# Shaping a helical minibinder against an archease

The target is an archease domain-containing protein from Chloroflexota, and the sequence here may be just one domain of it. The binding site combines a helical face rich in acidic residues with neighboring strands and loops, and it includes several aromatic side chains.

Target sequence: MSPLTSPNDFEVVDHTADWALRIYGSDLTQLLSNAAIGMASLMVQDIRQVPVHVERYLELEAYDAETLLVDWLTELAFWAEDEQLIFPEISLSDVTDTHLKASLKGSRVAELLKHIKAVTYHNLEIEKTERGLAATVVFDV

The binder is an 82-residue minibinder that meets this site with two helices.

Starting design: SEELARLKQAFRDALNELIFRHRDERRELLEAAKRVKASGGGSPEELRRIYERLERAKASAKRERLEIEASYERALVEALSR

Structure prediction before any mutation:
């Protein structure tokens, strides 16, 4: 069983009024998956302890990769706020700069450590790096 | 180019302004839904009306989003044709 998180897949950027994650991925699919797990890890104590009882599906169309990333995280943040659902298991398919399909498996949690009010475009750019892709996402909490 | 970077920043700024307006409207509606649920399950019709407003708000934000994207696309095409 692969770990749900890795110390090199994302990192929390602290010391601002808002929260930010620096996210890495070998390609866009991995970047999107690591972004989702990174965001969820801000909201729960230990995402590895979230069981799988519920499944949800999502398909998105977006203008470009940055808008796709924001739309993706925004949908997940809405499910967390509206239904208290957190999804440790993510299967992405048909991923392009402008499209994704996702199967999401997780469960309702008793409470969230953070309430993400918005996923923002603040200084958002998906960059090419030696490791593939990187982006910094700023959340309004 | 400097012009292209300015266009991208204006695009991001417009998207953020939309996000914050939608955030506020969504938050108000979700708080209303929480209050109905807390009153012992509440009225199913009242809860349904709140979720219908959430859907209308999402549709309205989506339309504005597409307008912002179209405006950016037109500006980008014009800049690249000069």

All the structures and binding outcomes below come from computation, and none has been measured. Each round makes one substitution in the binder and compares it with the current lead, the best design up to that point.

## Round 1: N16→A

N16, in the binder's first helix, lies against the target's Y121 and hydrogen-bonds to its backbone. Trimming it to alanine is expected to hurt.

A16 makes no lasting contact, the binder shifts, and its I19 loses Y121. The asparagine may help hold the helix in register. The starting design remains the lead.

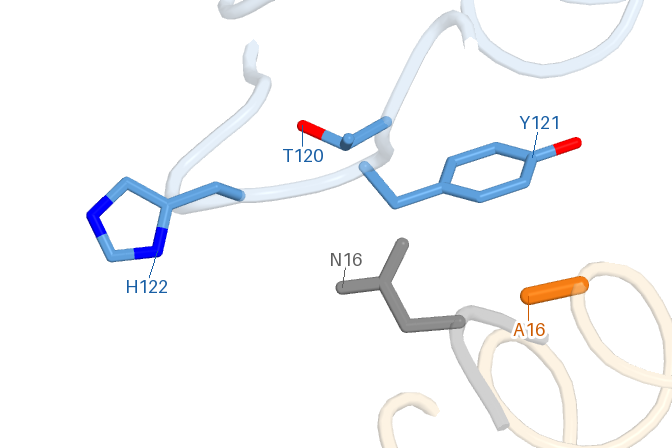
N16→A near the target's T120, Y121 and H122, with the old side chain in gray, the new one in orange and target residues in blue. Throughout, dashed lines are the polar contacts of just the one model drawn; a bond that most other predictions lack is treated as absent in the text.

## Round 2: L15→Y

Next door, L15 also rests against the target's Y121. With tyrosine here, the design comes out behind in the prediction.

Y15 keeps that contact, reaches the target's T67 and hydrogen-bonds to its D71. However, the binder's I19 comes off Y121, so the larger ring may be disturbing its neighbors' fit.

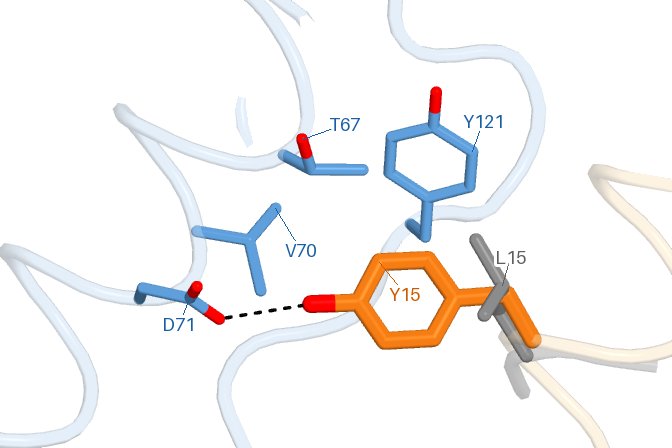
L15→Y with the target's T67, V70, D71 and Y121.

## Round 3: R12→Y

R12, in the first helix, touches the target's Y121 and hydrogen-bonds to the backbone of its L124. Tyrosine performs about the same in silico, and the lead is unchanged.

Y12 lies against both residues without the hydrogen bond. Either the added packing compensates, or the bond contributes little.

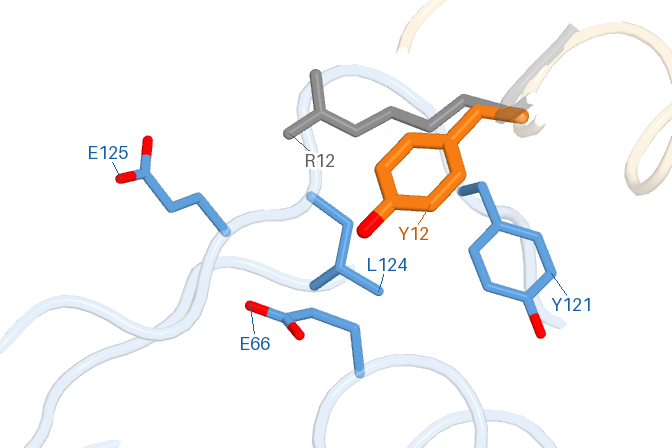
R12→Y among the target's E66, Y121, L124 and E125.

## Round 4: Y72→W

Y72, in the second helix, sits against the target's Y63. Enlarging it to tryptophan is expected to hurt.

W72 still meets Y63 and even adds a hydrogen bond to it, so these contacts do not explain the decline.

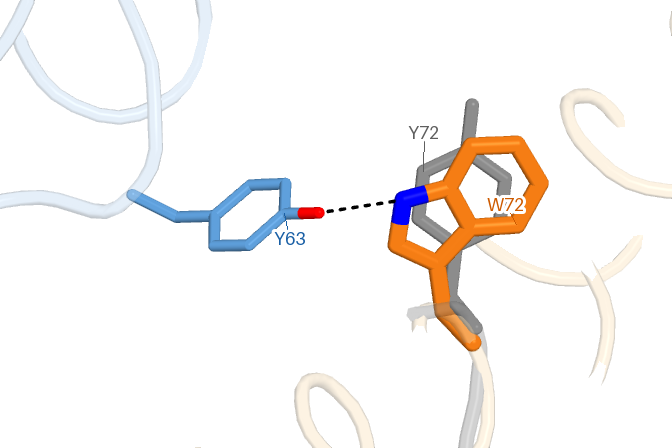
Y72→W beside the target's Y63.

## Round 5: N16→F

Phenylalanine replaces the asparagine that binds the backbone of the target's Y121. The prediction puts this variant roughly level with the lead, which stays.

The binder shifts, and F16 settles against the target's A118 and T120. That new packing may make up for the lost hydrogen bond.

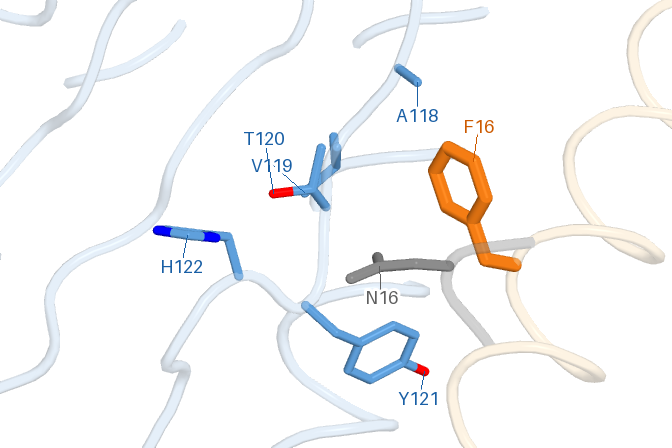
N16→F alongside target residues A118 through H122.

## Round 6: R65→Y

In the second helix, R65 leans on the target's T67 and forms a salt bridge with its D71. Tyrosine underperforms badly in silico.

The variant has no reliably predicted binding position, so its contacts cannot be read. One possibility is that a rigid ring cannot fit where a flexible chain did.

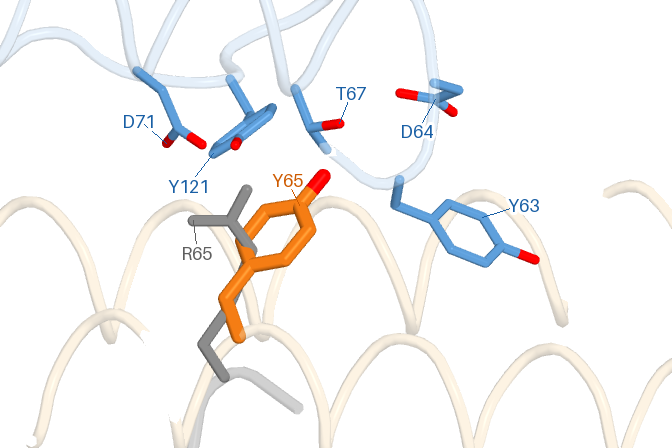
R65→Y, with the variant overlaid on the earlier design's pose, near the target's Y63, D64, T67, D71 and Y121.

## Round 7: F11→I

F11, in the first helix, makes an aromatic contact with the target's Y63. Swapping it for isoleucine is expected to hurt a great deal.

I11 has no consistent contact with the target. Although still hydrophobic, it is shorter and probably cannot span the gap.

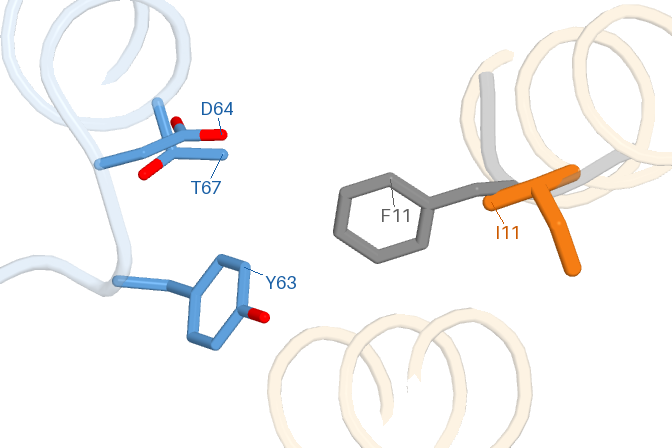
F11→I facing the target's Y63, D64 and T67.

## Round 8: I19→M

I19 is among the first-helix residues gathered around the target's Y121. The methionine variant comes out far behind in the prediction.

M19 still touches Y121, and the contacts offer no explanation. Isoleucine's compact, branched shape may suit this spot better than a flexible chain does.

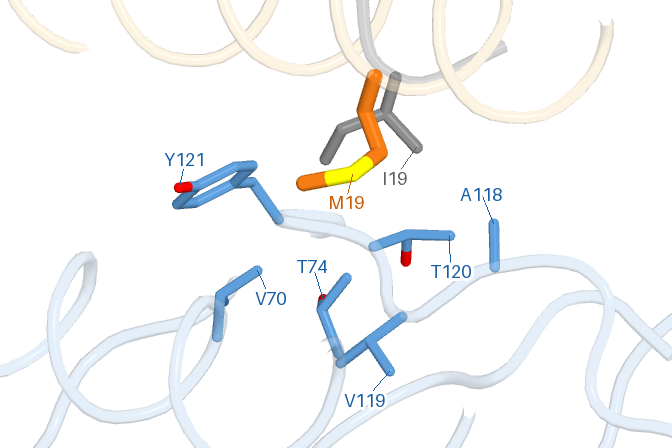
I19→M with the target's V70, T74 and A118 through Y121.

## Round 9: F11→T

This time the phenylalanine facing the target's Y63 becomes a small, polar threonine. In silico, it underperforms by a wide margin.

Like isoleucine, T11 fails to hold any contact. The two differ in polarity but are both short and branched near the backbone, which points to reach or shape as the problem.

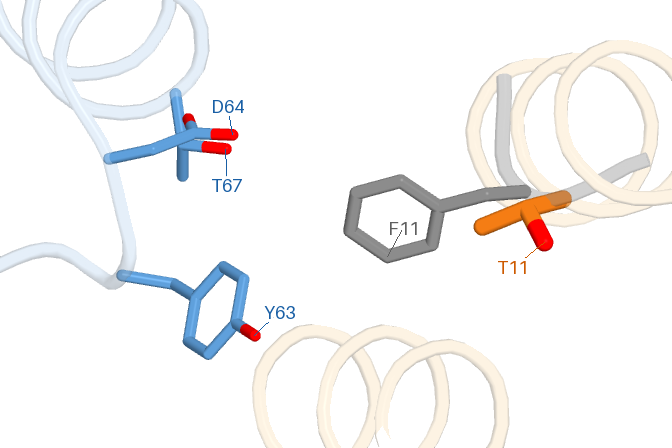
F11→T opposite the target's Y63, D64 and T67.

## Round 10: N16→I

Isoleucine takes the place of N16, which both touches and hydrogen-bonds to the target's Y121. It is expected to make little difference, and the lead holds.

I16 keeps touching Y121, but the binder moves. Its L15 and I19 leave that residue, while its F20 gains the target's F78 and A118. The gains and losses appear to balance.

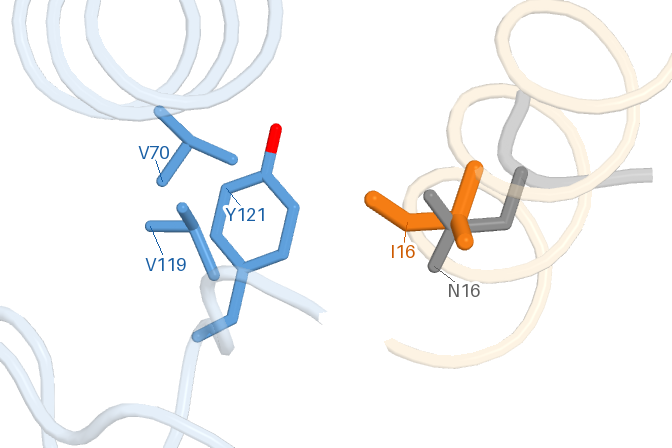
N16→I, with the old binder overlaid on the new pose, near the target's V70, V119 and Y121.

## Round 11: L15→M

The leucine resting on the target's Y121 becomes methionine. The two designs come out about even in the prediction, so the leucine stays.

M15 preserves the contact, suggesting that a similarly sized hydrophobic chain fits better than tyrosine did. The binder's F11 also loses the target's Y63 at no evident cost, so that contact alone may not explain rounds 7 and 9.

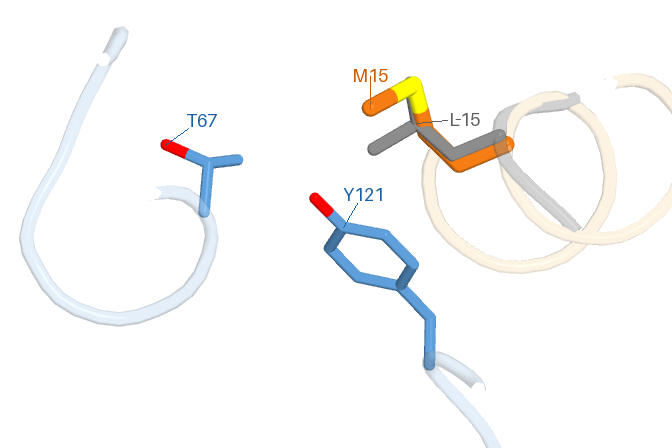
L15→M beside the target's T67 and Y121.

## Round 12: R65→Q

Neutral glutamine replaces the arginine that touches the target's T67 and pairs with its D71. This substitution is expected to help, and the variant becomes the current lead.

Q65 only grazes the target's T67, D71 and Y121, so new contacts do not account for the gain. Given the tyrosine result, a smaller, flexible polar chain may simply be easier to accommodate here.

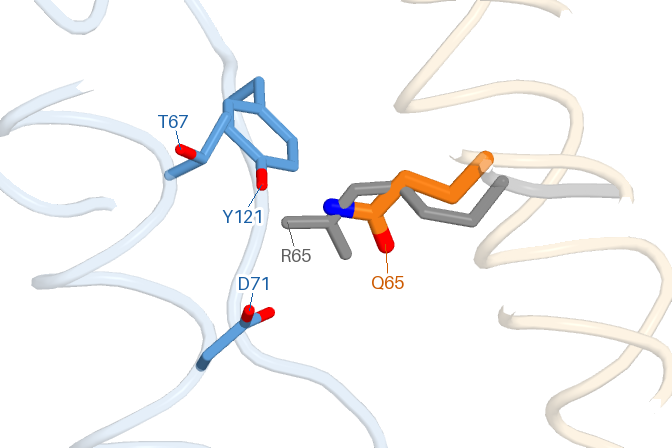
R65→Q with the target's T67, D71 and Y121.

## Round 13: F11→R

On the lead that now carries Q65, arginine replaces the ring touching the target's Y63. The variant roughly matches the lead in silico and is not kept.

R11 reaches Y63 and adds a salt bridge to the target's D64, though the binder's Y72 loses Y63. Position 11 seems to need length more than an aromatic ring.

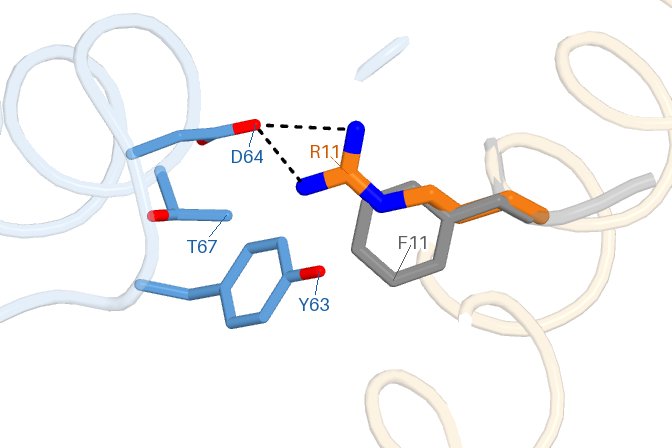
F11→R near the target's Y63, D64 and T67.

## Round 14: N16→L

N16, still bonded to the backbone of the target's Y121, becomes leucine. The result falls far behind in the prediction.

L16 merely brushes the target's A118 and V119. The binder shifts, its I19 leaves Y121, and its R23 loses a salt bridge with the target's D140. Little seems to replace the missing hydrogen bond.

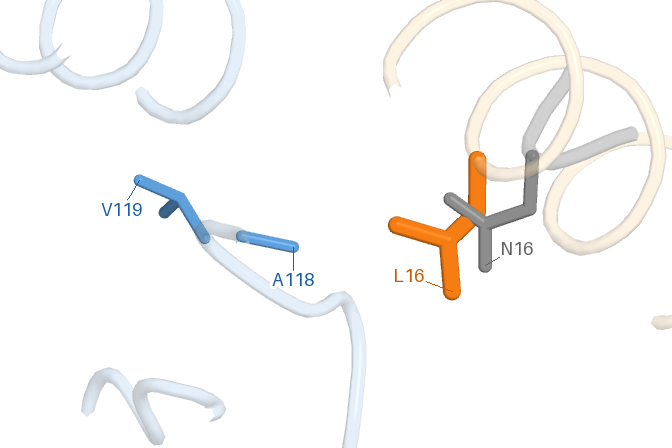
N16→L, with the old binder overlaid on the new pose, by the target's A118 and V119.

## Round 15: N16→F

Phenylalanine again replaces the asparagine at the target's Y121, now with Q65 present. Here it is expected to hurt severely.

F16 touches the target's A118 but not its T120, and the shifted binder again loses the bridge from its R23 to the target's D140. That loss may matter, since the bridge survived in round 5. A substitution tolerated in one design need not transfer to the next.

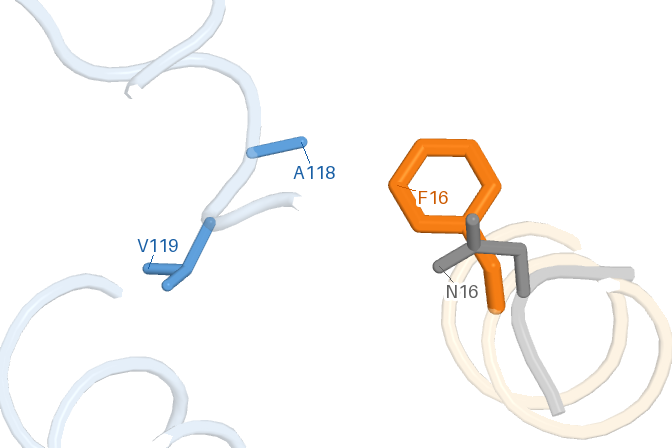
N16→F, with the old binder overlaid on the new pose, next to the target's A118 and V119.

## Round 16: R12→K

Lysine keeps the positive charge of R12, which meets the target's Y121 and the backbone of its L124. Predicted binding hardly changes, and the lead stands.

K12 reproduces both interactions, as is plausible for another long hydrogen-bond donor.

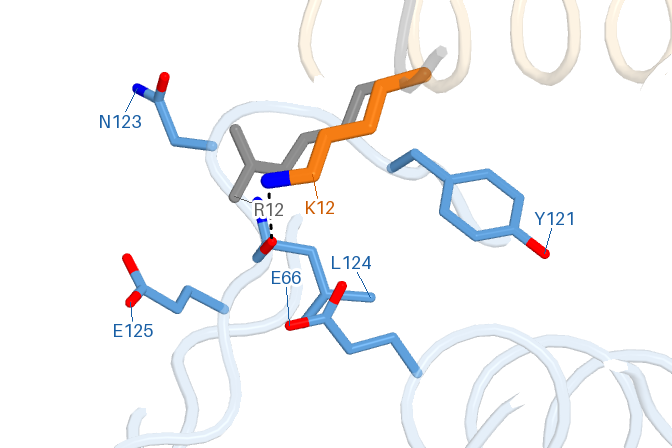
R12→K with the target's E66, Y121, N123, L124 and E125.

## Round 17: R12→A

Alanine removes most of the side chain that reaches the target's Y121 and L124. This variant comes out about level in the prediction, leaving R12 in the lead.

A12 only skims Y121, and the hydrogen bond is gone. With tyrosine, lysine and alanine all tolerated, position 12 probably contributes little.

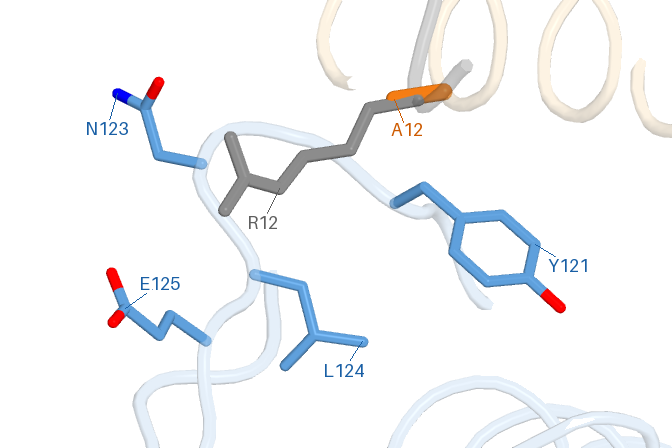
R12→A near the target's Y121, N123, L124 and E125.

## Round 18: K58→Y

In the current lead, K58 of the second helix forms a salt bridge with the target's E75. Tyrosine outperforms it in silico, and this variant takes over as lead.

Y58 hydrogen-bonds to E75 and lies against both E75 and the target's F78. The binder's K62 takes up the salt bridge, its H22 meets F78 and its R26 pairs with the target's D82, while its L30 loses contact. Tyrosine likely suits this patch because it offers a hydroxyl to the acid and a ring to the aromatic.

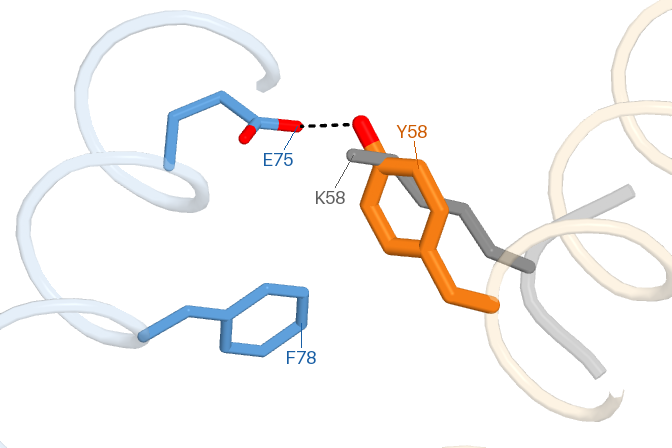
K58→Y against the target's E75 and F78.

## Round 19: R26→A

R26, in the first helix, lies along the target's F78 and forms a salt bridge with its D82. Cutting it back to alanine is expected to hurt, and the lead keeps its arginine.

A26 holds no contact. The binder's H22 also loses F78, and its Y58 loses the target's E75, suggesting that R26 steadies this whole end of the interface.

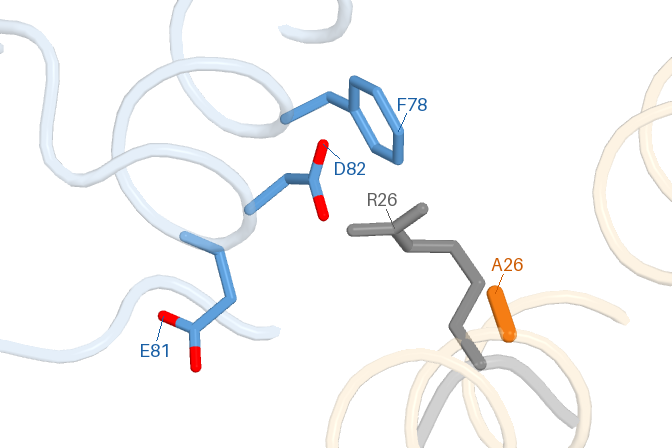
R26→A with the target's F78, E81 and D82.

## The resulting design

The best design carries R65→Q and K58→Y. It comes out far ahead of the start in the prediction, with a confidently modelled interface in which Q65 now hydrogen-bonds to the target's D71.

Final sequence: SEELARLKQAFRDALNELIFRHRDERRELLEAAKRVKASGGGSPEELRRIYERLERAYASAKREQLEIEASYERALVEALSR

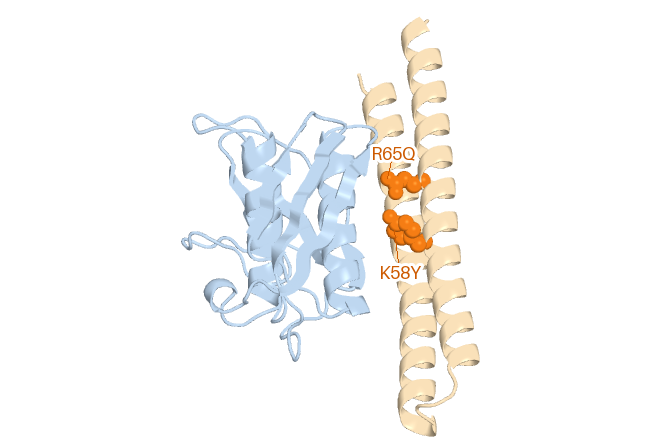
The final complex, with the target in pale blue, the binder in pale orange and the side chains that differ from the start as orange spheres.

## What this target wants

Around the target's Y121, the predictions favor leucine or methionine at binder position 15, isoleucine at 19 and asparagine at 16. Every replacement of N16 shifts the binder, and none comes out ahead. Nearby, the binder's F20 and R23 meet the target's D140, though neither was varied. Position 12 is permissive.

At the target's Y63, the predictions favor a far-reaching side chain at binder position 11, either phenylalanine or arginine, and tyrosine at 72. Along the target's acidic helix, they favor glutamine at 65 facing D71, tyrosine at 58 spanning E75 and F78, and arginine at 26 linking F78 and D82.

They argue against short branched residues at 11, tyrosine at 15 or 65, methionine at 19, tryptophan at 72 and alanine at 26. An extra hydrogen bond or salt bridge is no guarantee of better predicted binding: the fit of the side chain and its neighbors appears to matter more.